Mutations in a minibinder designed against hypoxanthine phosphoribosyltransferase

The target is hypoxanthine phosphoribosyltransferase from Bacteroidota.

Target sequence: MAGNELQNVIKVIDKEFEKFISAGEIQQRIKQIATQMNTELAGKNPVFLCVLNGAFFFASDLLKEIEFPCEISFVKVSSYSGMQSTGQAKTLLGLDENLRGRNVVVLEDIVDTGFTMTKLIEMLLEVGAESVKVATLILKPTALKHKVDLHYTGFEVADDFLVGYGLDYNKQGRNYKHIYKLKSA

Starting binder sequence: SMTIEEGLRELISRLERADVVSDEEFFELGNRMAVLHRKVQEAGENASPEDRRLLDRAWDLLMEVYARSSQ

Predicted starting complex, target first:
């Protein structure tokens, strides 16, 4: 991760952001989620599905705390946003194995409206996943427009614009240990 | 086939040589990491401290490649 952890305010392109959730708070919350997962998911042989690009830091730190054998796969949002069939879903999700009968845990950086997450859950169930659970680092509950069953939530936040720890503004600003929010004018 | 340690050292060498990688290359590196991560978990107490240390190092390097390639 980037070494700008001492700055309380950063500039990303044309905007200023202020420190909002510290690296320490993030790591503490991730350990709490992992403890819950180690209790609930041991013995279920889950597949963790990391949604790139934003979720990679969250997934990396979380999976280091998982104490049971699990499988890890990666998918990018663009890979499933146009899918027309189950065969296309398997190919475009980049999975080397059949998800049929598997317990899938989706790892996301942020859920706001829930639309993209709802579509992903539908596709995973269509390809035969036994269950689909969702873990998101950030939830914006006031932005939520679709019912999403979120099993693990890191932080519930107001409808602020965020960067850092994988979250970006125009593909920049991901590379910080803290999460920052757009400064008020 | 390759031992866990040999696999991890090979992956680390690839990651140390990488700079900015394409999405396809990153997925391939991530998939190799996922296989090795699971092997260390399945080895349990048979995984040496060196295997665990190399796994941690490999994750750190993969995060650095991600950071460079997503900027």
């Amino acid at each position: 991760m980037a070494g700008n952890e001492l700055q309380n305010v950063i500039k990303v392109i044309d905007k200023e952001f202020e420190k909002f959730i510290s690296a320490g708070e993030i790591q503490q919350r991730i350990k709490q989620i992992a403890t819950q997962m180690n209790t609930e998911l041991a013995g279920k042989n889950p597949v963790f599905l990391c949604v790139l690009n934003g979720a990679f830091f969250f997934a990396s730190d979380l999976l280091k705390e998982i104490e049971f054998p699990c499988e890890i796969s990666f998918v990018k949002v663009s890979s499933y946003s146009g899918m027309q069939s189950t065969g296309q879903a398997k190919t475009l999700l980049g999975l080397d194995e059949n998800l049929r009968g598997r317990n899938v845990v989706v790892l996301e950086d942020i859920v706001d409206t829930g639309f993209t997450m709802t579509k992903l859950i539908e596709m995973l169930l269509e390809v035969g996943a036994e269950s689909v659970k969702v873990a998101t680092l950030i939830l914006k509950p006031t932005a939520l427009k679709h019912k999403v069953d979120l099993h693990y939530t890191g932080f519930e936040v107001a409808d602020d614009f965020l960067v850092g720890y994988g979250l970006d503004y125009n593909k920049q600003g991901r590379n910080y240990k803290h999460i920052y929010k757009l400064k008020s004018a | 086939s390759m031992t866990i340690e040999e696999g991890l050292r090979e992956l680390i060498s690839r990651l140390e040589r990488a700079d900015v990688v394409s999405d396809e290359e990153f997925f391939e590196l991530g998939n190799r990491m996922a296989v090795l991560h699971r092997k260390v978990q399945e080895a349990g107490e048979n995984a040496s401290p060196e295997d665990r240390r190399l796994l941690d190092r490999a994750w750190d390097l993969l995060m650095e490649v991600y950071a460079r390639s997503s900027q």

Every structure and effect reported here is a computed prediction, and none has been measured.

The first design has histidine in place of Asp23, in the binder's second helix, and underperforms the starting sequence in silico. Asp23 lies against the target's Lys76 and forms a salt bridge with it. The variant cannot be placed reliably on the target, but a mostly neutral histidine would presumably give up that charge pairing. The starting sequence remains the best design so far.

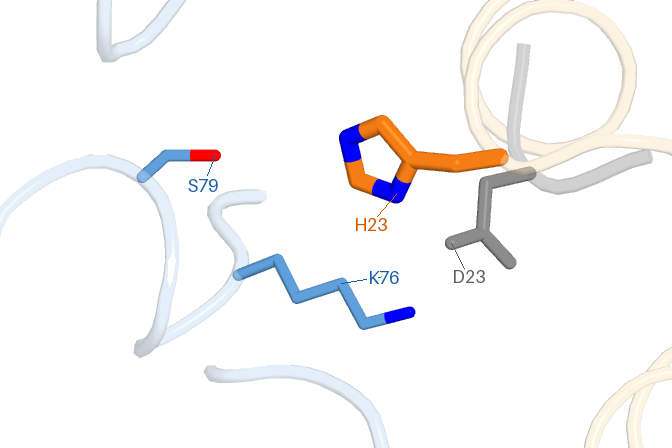
Histidine in place of Asp23 near target Lys76 and Ser79, with the old side chain gray, the new one orange and the target's residues blue. Only one of the repeated predictions is pictured each time, with dashes for its possible hydrogen bonds; the text counts only contacts that most of the models share.

Glutamate in place of Phe27, one turn along the same helix, is expected to reduce affinity. The phenylalanine ring rests on Leu52 and Lys76 in the target's strands. The variant's binding mode is uncertain, though a carboxylate is probably a poor substitute for a ring against leucine, even with a lysine nearby. Phe27 is kept.

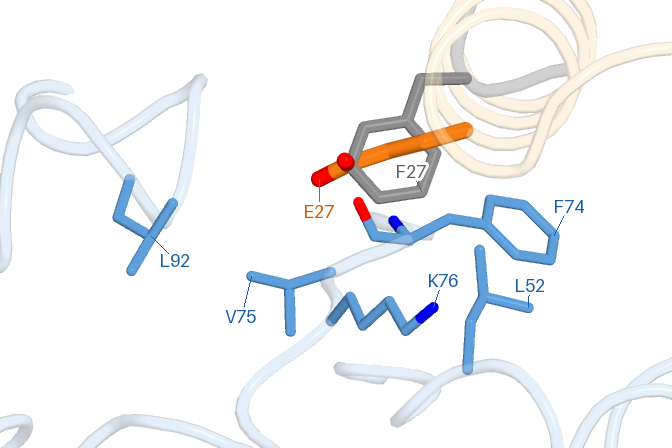
Glutamate in place of Phe27, with target Leu52, Phe74, Val75 and Lys76.

A design with glutamine in place of Asp23 and glutamate in place of Gln41 gives a large predicted loss. Before the change, Asp23 pairs with target Lys76, while Gln41 touches target Pro69 and hydrogen bonds to the backbone of Phe68 and Cys70. Glutamine lacks the charge for the salt bridge, and glutamate lacks the amide hydrogen bond donor. No dependable complex emerges, and the effects of the two mutations cannot be separated. Neither is carried forward.

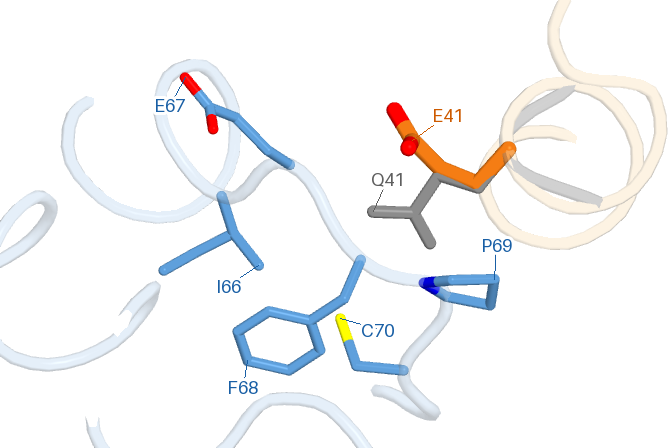
Glutamate in place of Gln41, with the variant laid onto the earlier pose beside target Phe68, Pro69 and Cys70.

With phenylalanine in place of Leu62, in the binder's third helix, predicted affinity decreases sharply. Leu62 meets Phe56 on a target helix, and the variant has no well-defined position on the target. Since both side chains are hydrophobic, the difficulty may be the larger, more rigid ring. The leucine stays.

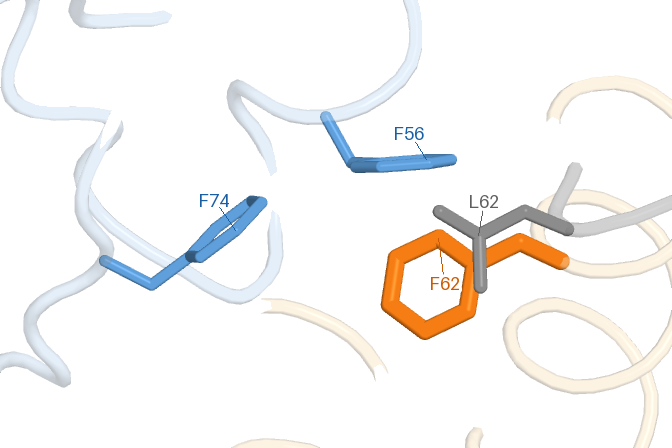
Phenylalanine in place of Leu62, with target Phe56 and Phe74.

Glycine in place of Tyr66 makes a much poorer predicted binder. This third-helix tyrosine covers the target's Asn53, Phe56 and Phe57 and hydrogen bonds to the Asn53 backbone. The variant's placement is unresolved, but glycine has no side chain to supply these contacts and also tends to destabilize helices. The mutation is dropped.

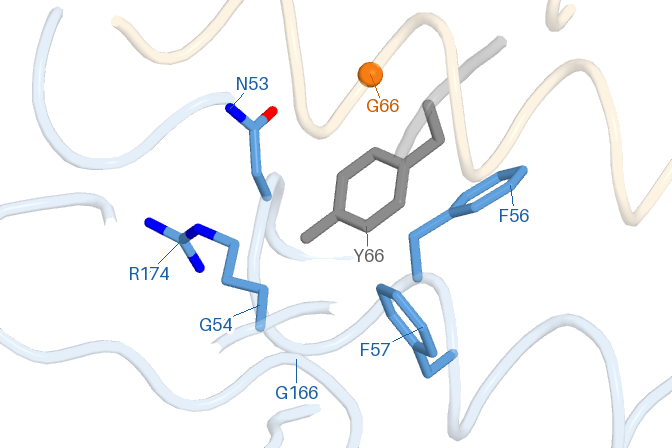
Glycine in place of Tyr66, with target Asn53, Gly54, Phe56, Phe57 and Arg174.

Combining glutamate in place of Leu62 with valine in place of Ala67 produces a predicted loss. Leu62 provides nonpolar contact with target Phe56, whereas Ala67 only grazes target Phe57 and Asn175. A charge against Phe56 could be costly, as could a branched valine in the helix, but the modelled complex is too uncertain to show either. The starting sequence is still the best design so far.

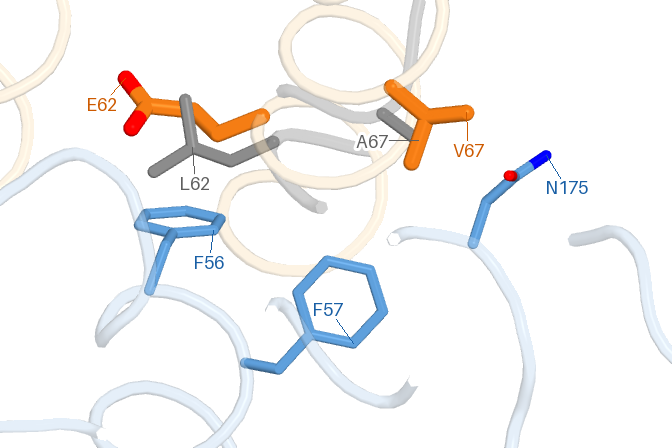
Glutamate in place of Leu62 and valine in place of Ala67, with target Phe56, Phe57 and Asn175.

The design with tyrosine in place of Ala34 underperforms in silico. The alanine, in the second helix, sits against Ile72 on a target strand. No reliable arrangement is found for the variant, and one plausible reading is that a space suited to a methyl group cannot hold a phenol ring. Ala34 is retained.

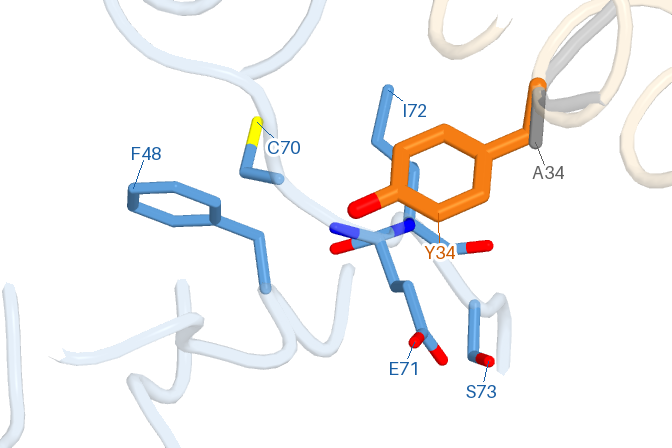
Tyrosine in place of Ala34, with the variant laid onto the earlier pose near target Cys70, Glu71 and Ile72.

Isoleucine in place of Gln71, at the binder's C-terminus, is expected to enhance affinity. The glutamine touches target Asn175, whereas the isoleucine lies against target Leu52 and makes a backbone hydrogen bond to Asn53. Elsewhere, binder His37 gains contact with target Leu63, and binder Tyr66 gains a hydrogen bond to the backbone of target Gly54. A nonpolar end residue may help settle the tail beside the target's hydrophobic surface. This becomes the best design so far.

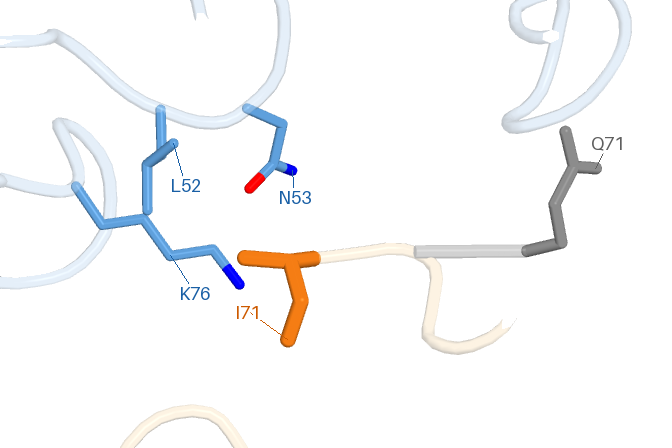
Isoleucine in place of Gln71, with the old binder laid onto the new pose beside target Leu52, Asn53 and Lys76.

Adding alanine in place of Gly30 and phenylalanine in place of Tyr66 brings a predicted gain. In the second helix, Gly30 scarcely reaches target Phe74, while the alanine methyl group rests against it. Phe66 gives up the tyrosine's hydrogen bonds to the backbone of target Asn53 and Gly54, but keeps the contacts with Asn53, Phe56 and Phe57 and adds Arg174. The hydroxyl therefore appears dispensable here, although the gain cannot be assigned to either mutation alone. Both join Ile71 in the best design so far.

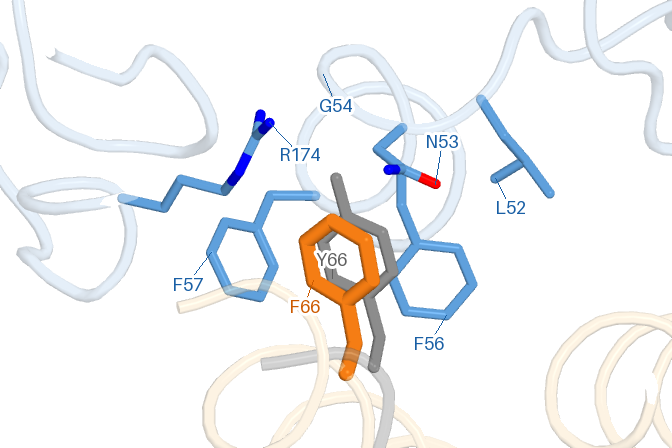
Phenylalanine in place of Tyr66, with target Asn53, Gly54, Phe56, Phe57 and Arg174.

Methionine in place of Leu62 leaves predicted affinity about the same. Like leucine, it contacts target Phe56, and binder Ile71 regains a backbone hydrogen bond to target Asn53. A flexible, nonpolar side chain of similar size seems to serve equally well. With no clear advantage, the mutation is not adopted.

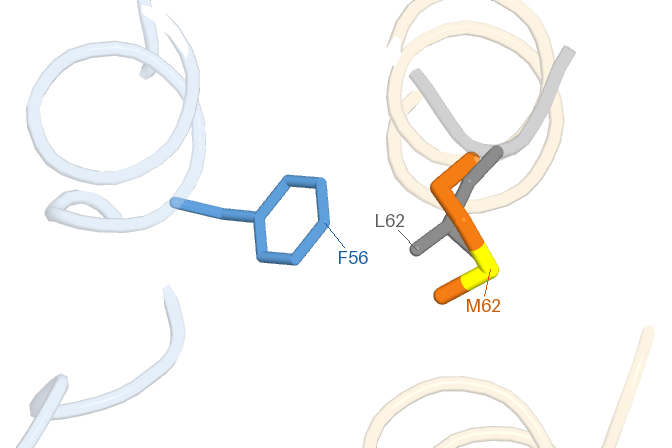
Methionine in place of Leu62, with target Phe56.

A design with phenylalanine in place of Ala30 performs on a par with the best design so far in silico. Alanine touches only target Phe74, while the ring also reaches Cys50, Leu52, Phe56 and Ile72. Other contacts shift: binder Asn31 meets target Phe74, but binder Phe27 loses target Leu93 and binder Ala67 loses target Asn175. Such rearrangements may offset the added hydrophobic contact. Ala30 stays.

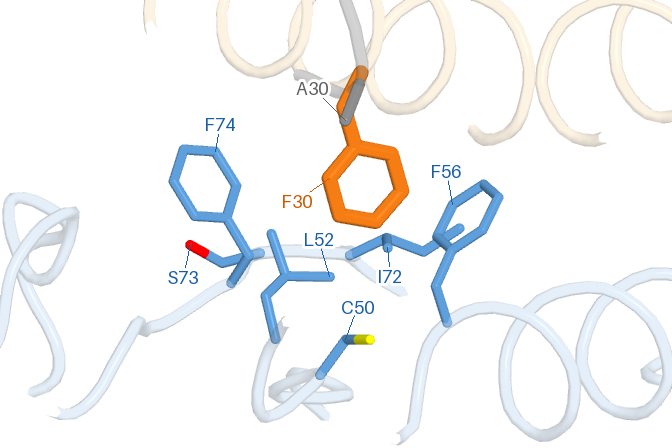
Phenylalanine in place of Ala30, with target Cys50, Leu52, Phe56, Ile72 and Phe74.

Tryptophan in place of Ala30 is expected to reduce affinity greatly. It extends beyond target Phe74 to the same residues that phenylalanine reaches. Binder Arg38 gains a hydrogen bond to the backbone of target Cys70 but loses its packing against Glu71, and binder Phe27 and His37 lose target Leu93 and Ile72, respectively. The larger indole probably exceeds the available room and shifts the second helix. Alanine is again retained.

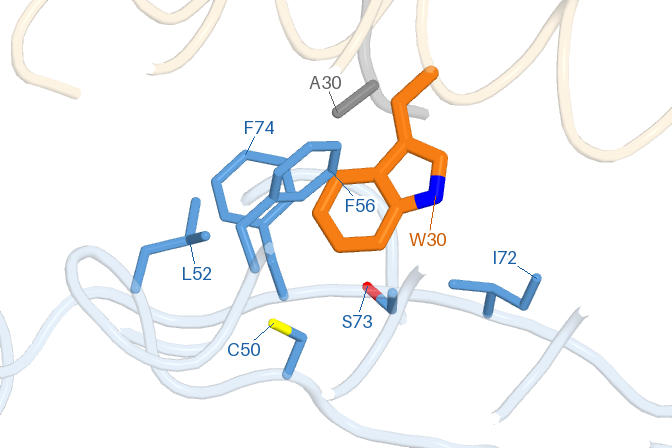
Tryptophan in place of Ala30, with target Cys50, Leu52, Phe56, Ile72 and Phe74.

Phenylalanine in place of Leu62, now in the binder carrying Ala30, Phe66 and Ile71, gives a large predicted loss. Leucine's contact with target Phe56 gives way to a complex that cannot be modelled with confidence. The repeated result suggests that the ring fits poorly in both backgrounds, and it is not kept.

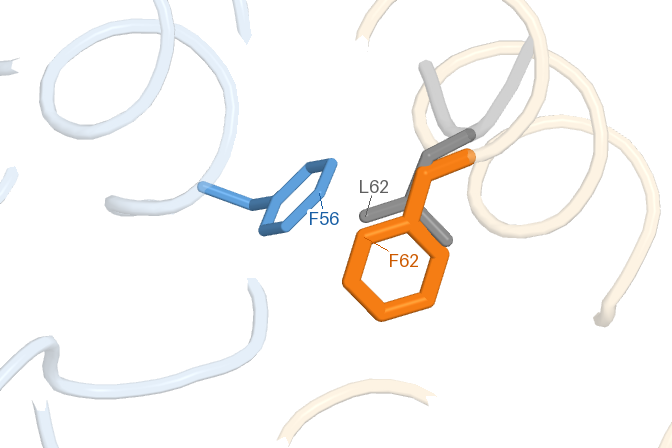
Phenylalanine in place of Leu62, with target Phe56.

With arginine in place of Leu62, the design underperforms by a wide margin in silico. Its position on the target is again uncertain. A long, charged side chain is likely to be costly in the nonpolar space that leucine fills next to target Phe56. The best design so far is unchanged.

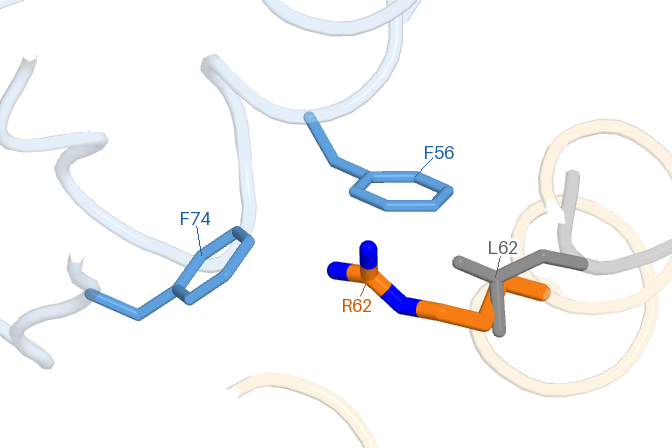
Arginine in place of Leu62, with target Phe56 and Phe74.

A design pairing isoleucine in place of Phe27 with phenylalanine in place of Leu62 is a poorer predicted binder. Phe27 touches target Leu52 and Leu93, but isoleucine keeps only Leu93. Phe62 contacts target Phe56 as leucine does, while binder His37 and Met63 lose target Ile72 and Ser60, respectively. The loss is milder than with Phe62 alone, so the smaller residue at position 27 may partly accommodate the ring. Neither mutation is carried forward.

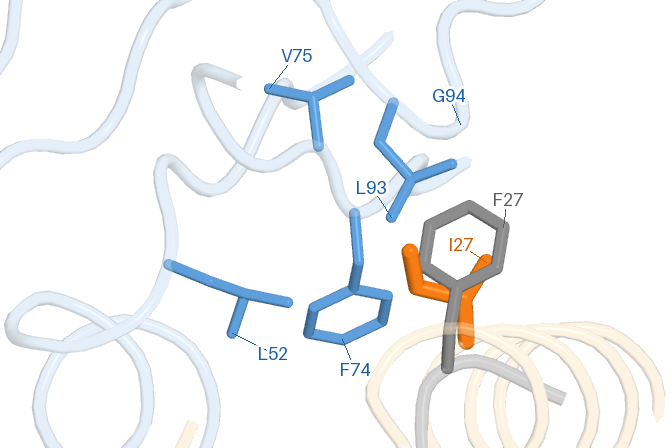
Isoleucine in place of Phe27, with target Leu52, Phe74, Val75 and Leu93.

With glutamate in place of Gln41 as the only new mutation, predicted affinity increases greatly. Gln41 touches target Pro69 and hydrogen bonds to the backbone of Ile66, Phe68 and Cys70, whereas glutamate merely brushes Pro69 and Cys70. Binder Asp23 gains a hydrogen bond to target Asn53 and binder Ala34 reaches target Phe74, though binder Glu42 comes close to the like-charged target Glu71. The contacts do not readily explain the gain, but releasing this end of the helix may let the rest sit better. The earlier loss with Glu41 involves both Gln23 and a different background, so its cause remains open. Glu41 is carried forward.

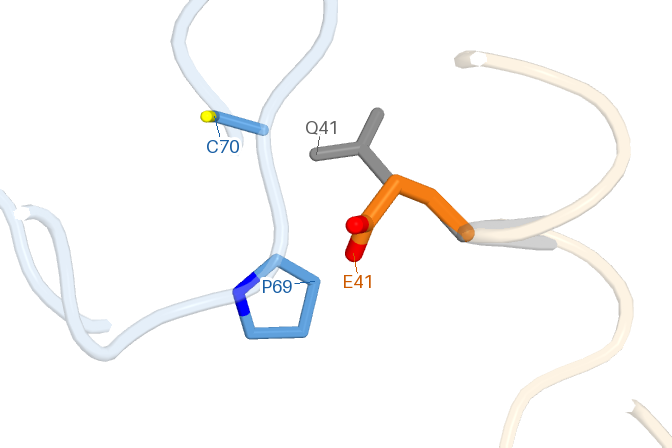
Glutamate in place of Gln41, with the old binder laid onto the new pose beside target Pro69 and Cys70.

This design is the best overall, carrying Ala30, Glu41, Phe66 and Ile71. It far outperforms the starting sequence in silico, and its interface is predicted with confidence.

Final binder sequence: SMTIEEGLRELISRLERADVVSDEEFFELANRMAVLHRKVEEAGENASPEDRRLLDRAWDLLMEVFARSSI

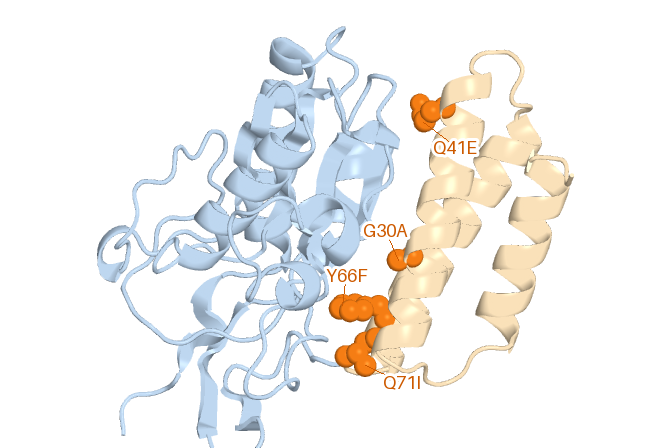
The whole final complex, with the target pale blue, the binder pale orange and the side chains that differ from the start as orange spheres.

The predictions favor a binder whose second and third helices cover the target's hydrophobic Leu52, Phe56, Phe57, Ile72 and Phe74. Binder Phe26, Phe27, Trp59, Leu62, Met63 and Phe66 supply much of that cover, although positions 26, 59 and 63 are not varied here. Aromatic rings suit positions 27 and 66, leucine or methionine suits 62, and alanine suits 30 and 34, with phenylalanine also tolerated at 30. Around this core, binder Asp23 and Asp60 pair with target Lys76 and Lys64. Isoleucine is preferred to glutamine at position 71, where the final model shows backbone hydrogen bonds to target Asn53 and Arg174. In this background, glutamate is preferred at position 41 despite making little contact.

The predictions disfavor removing the charge at binder position 23, placing glutamate at 27 or a charged residue at 62, and stripping the side chain from 66. They also disfavor excess bulk in the core, namely tryptophan at 30, tyrosine at 34 and phenylalanine at 62. On this surface, side chains that fit the available space appear to matter more than reaching additional target residues.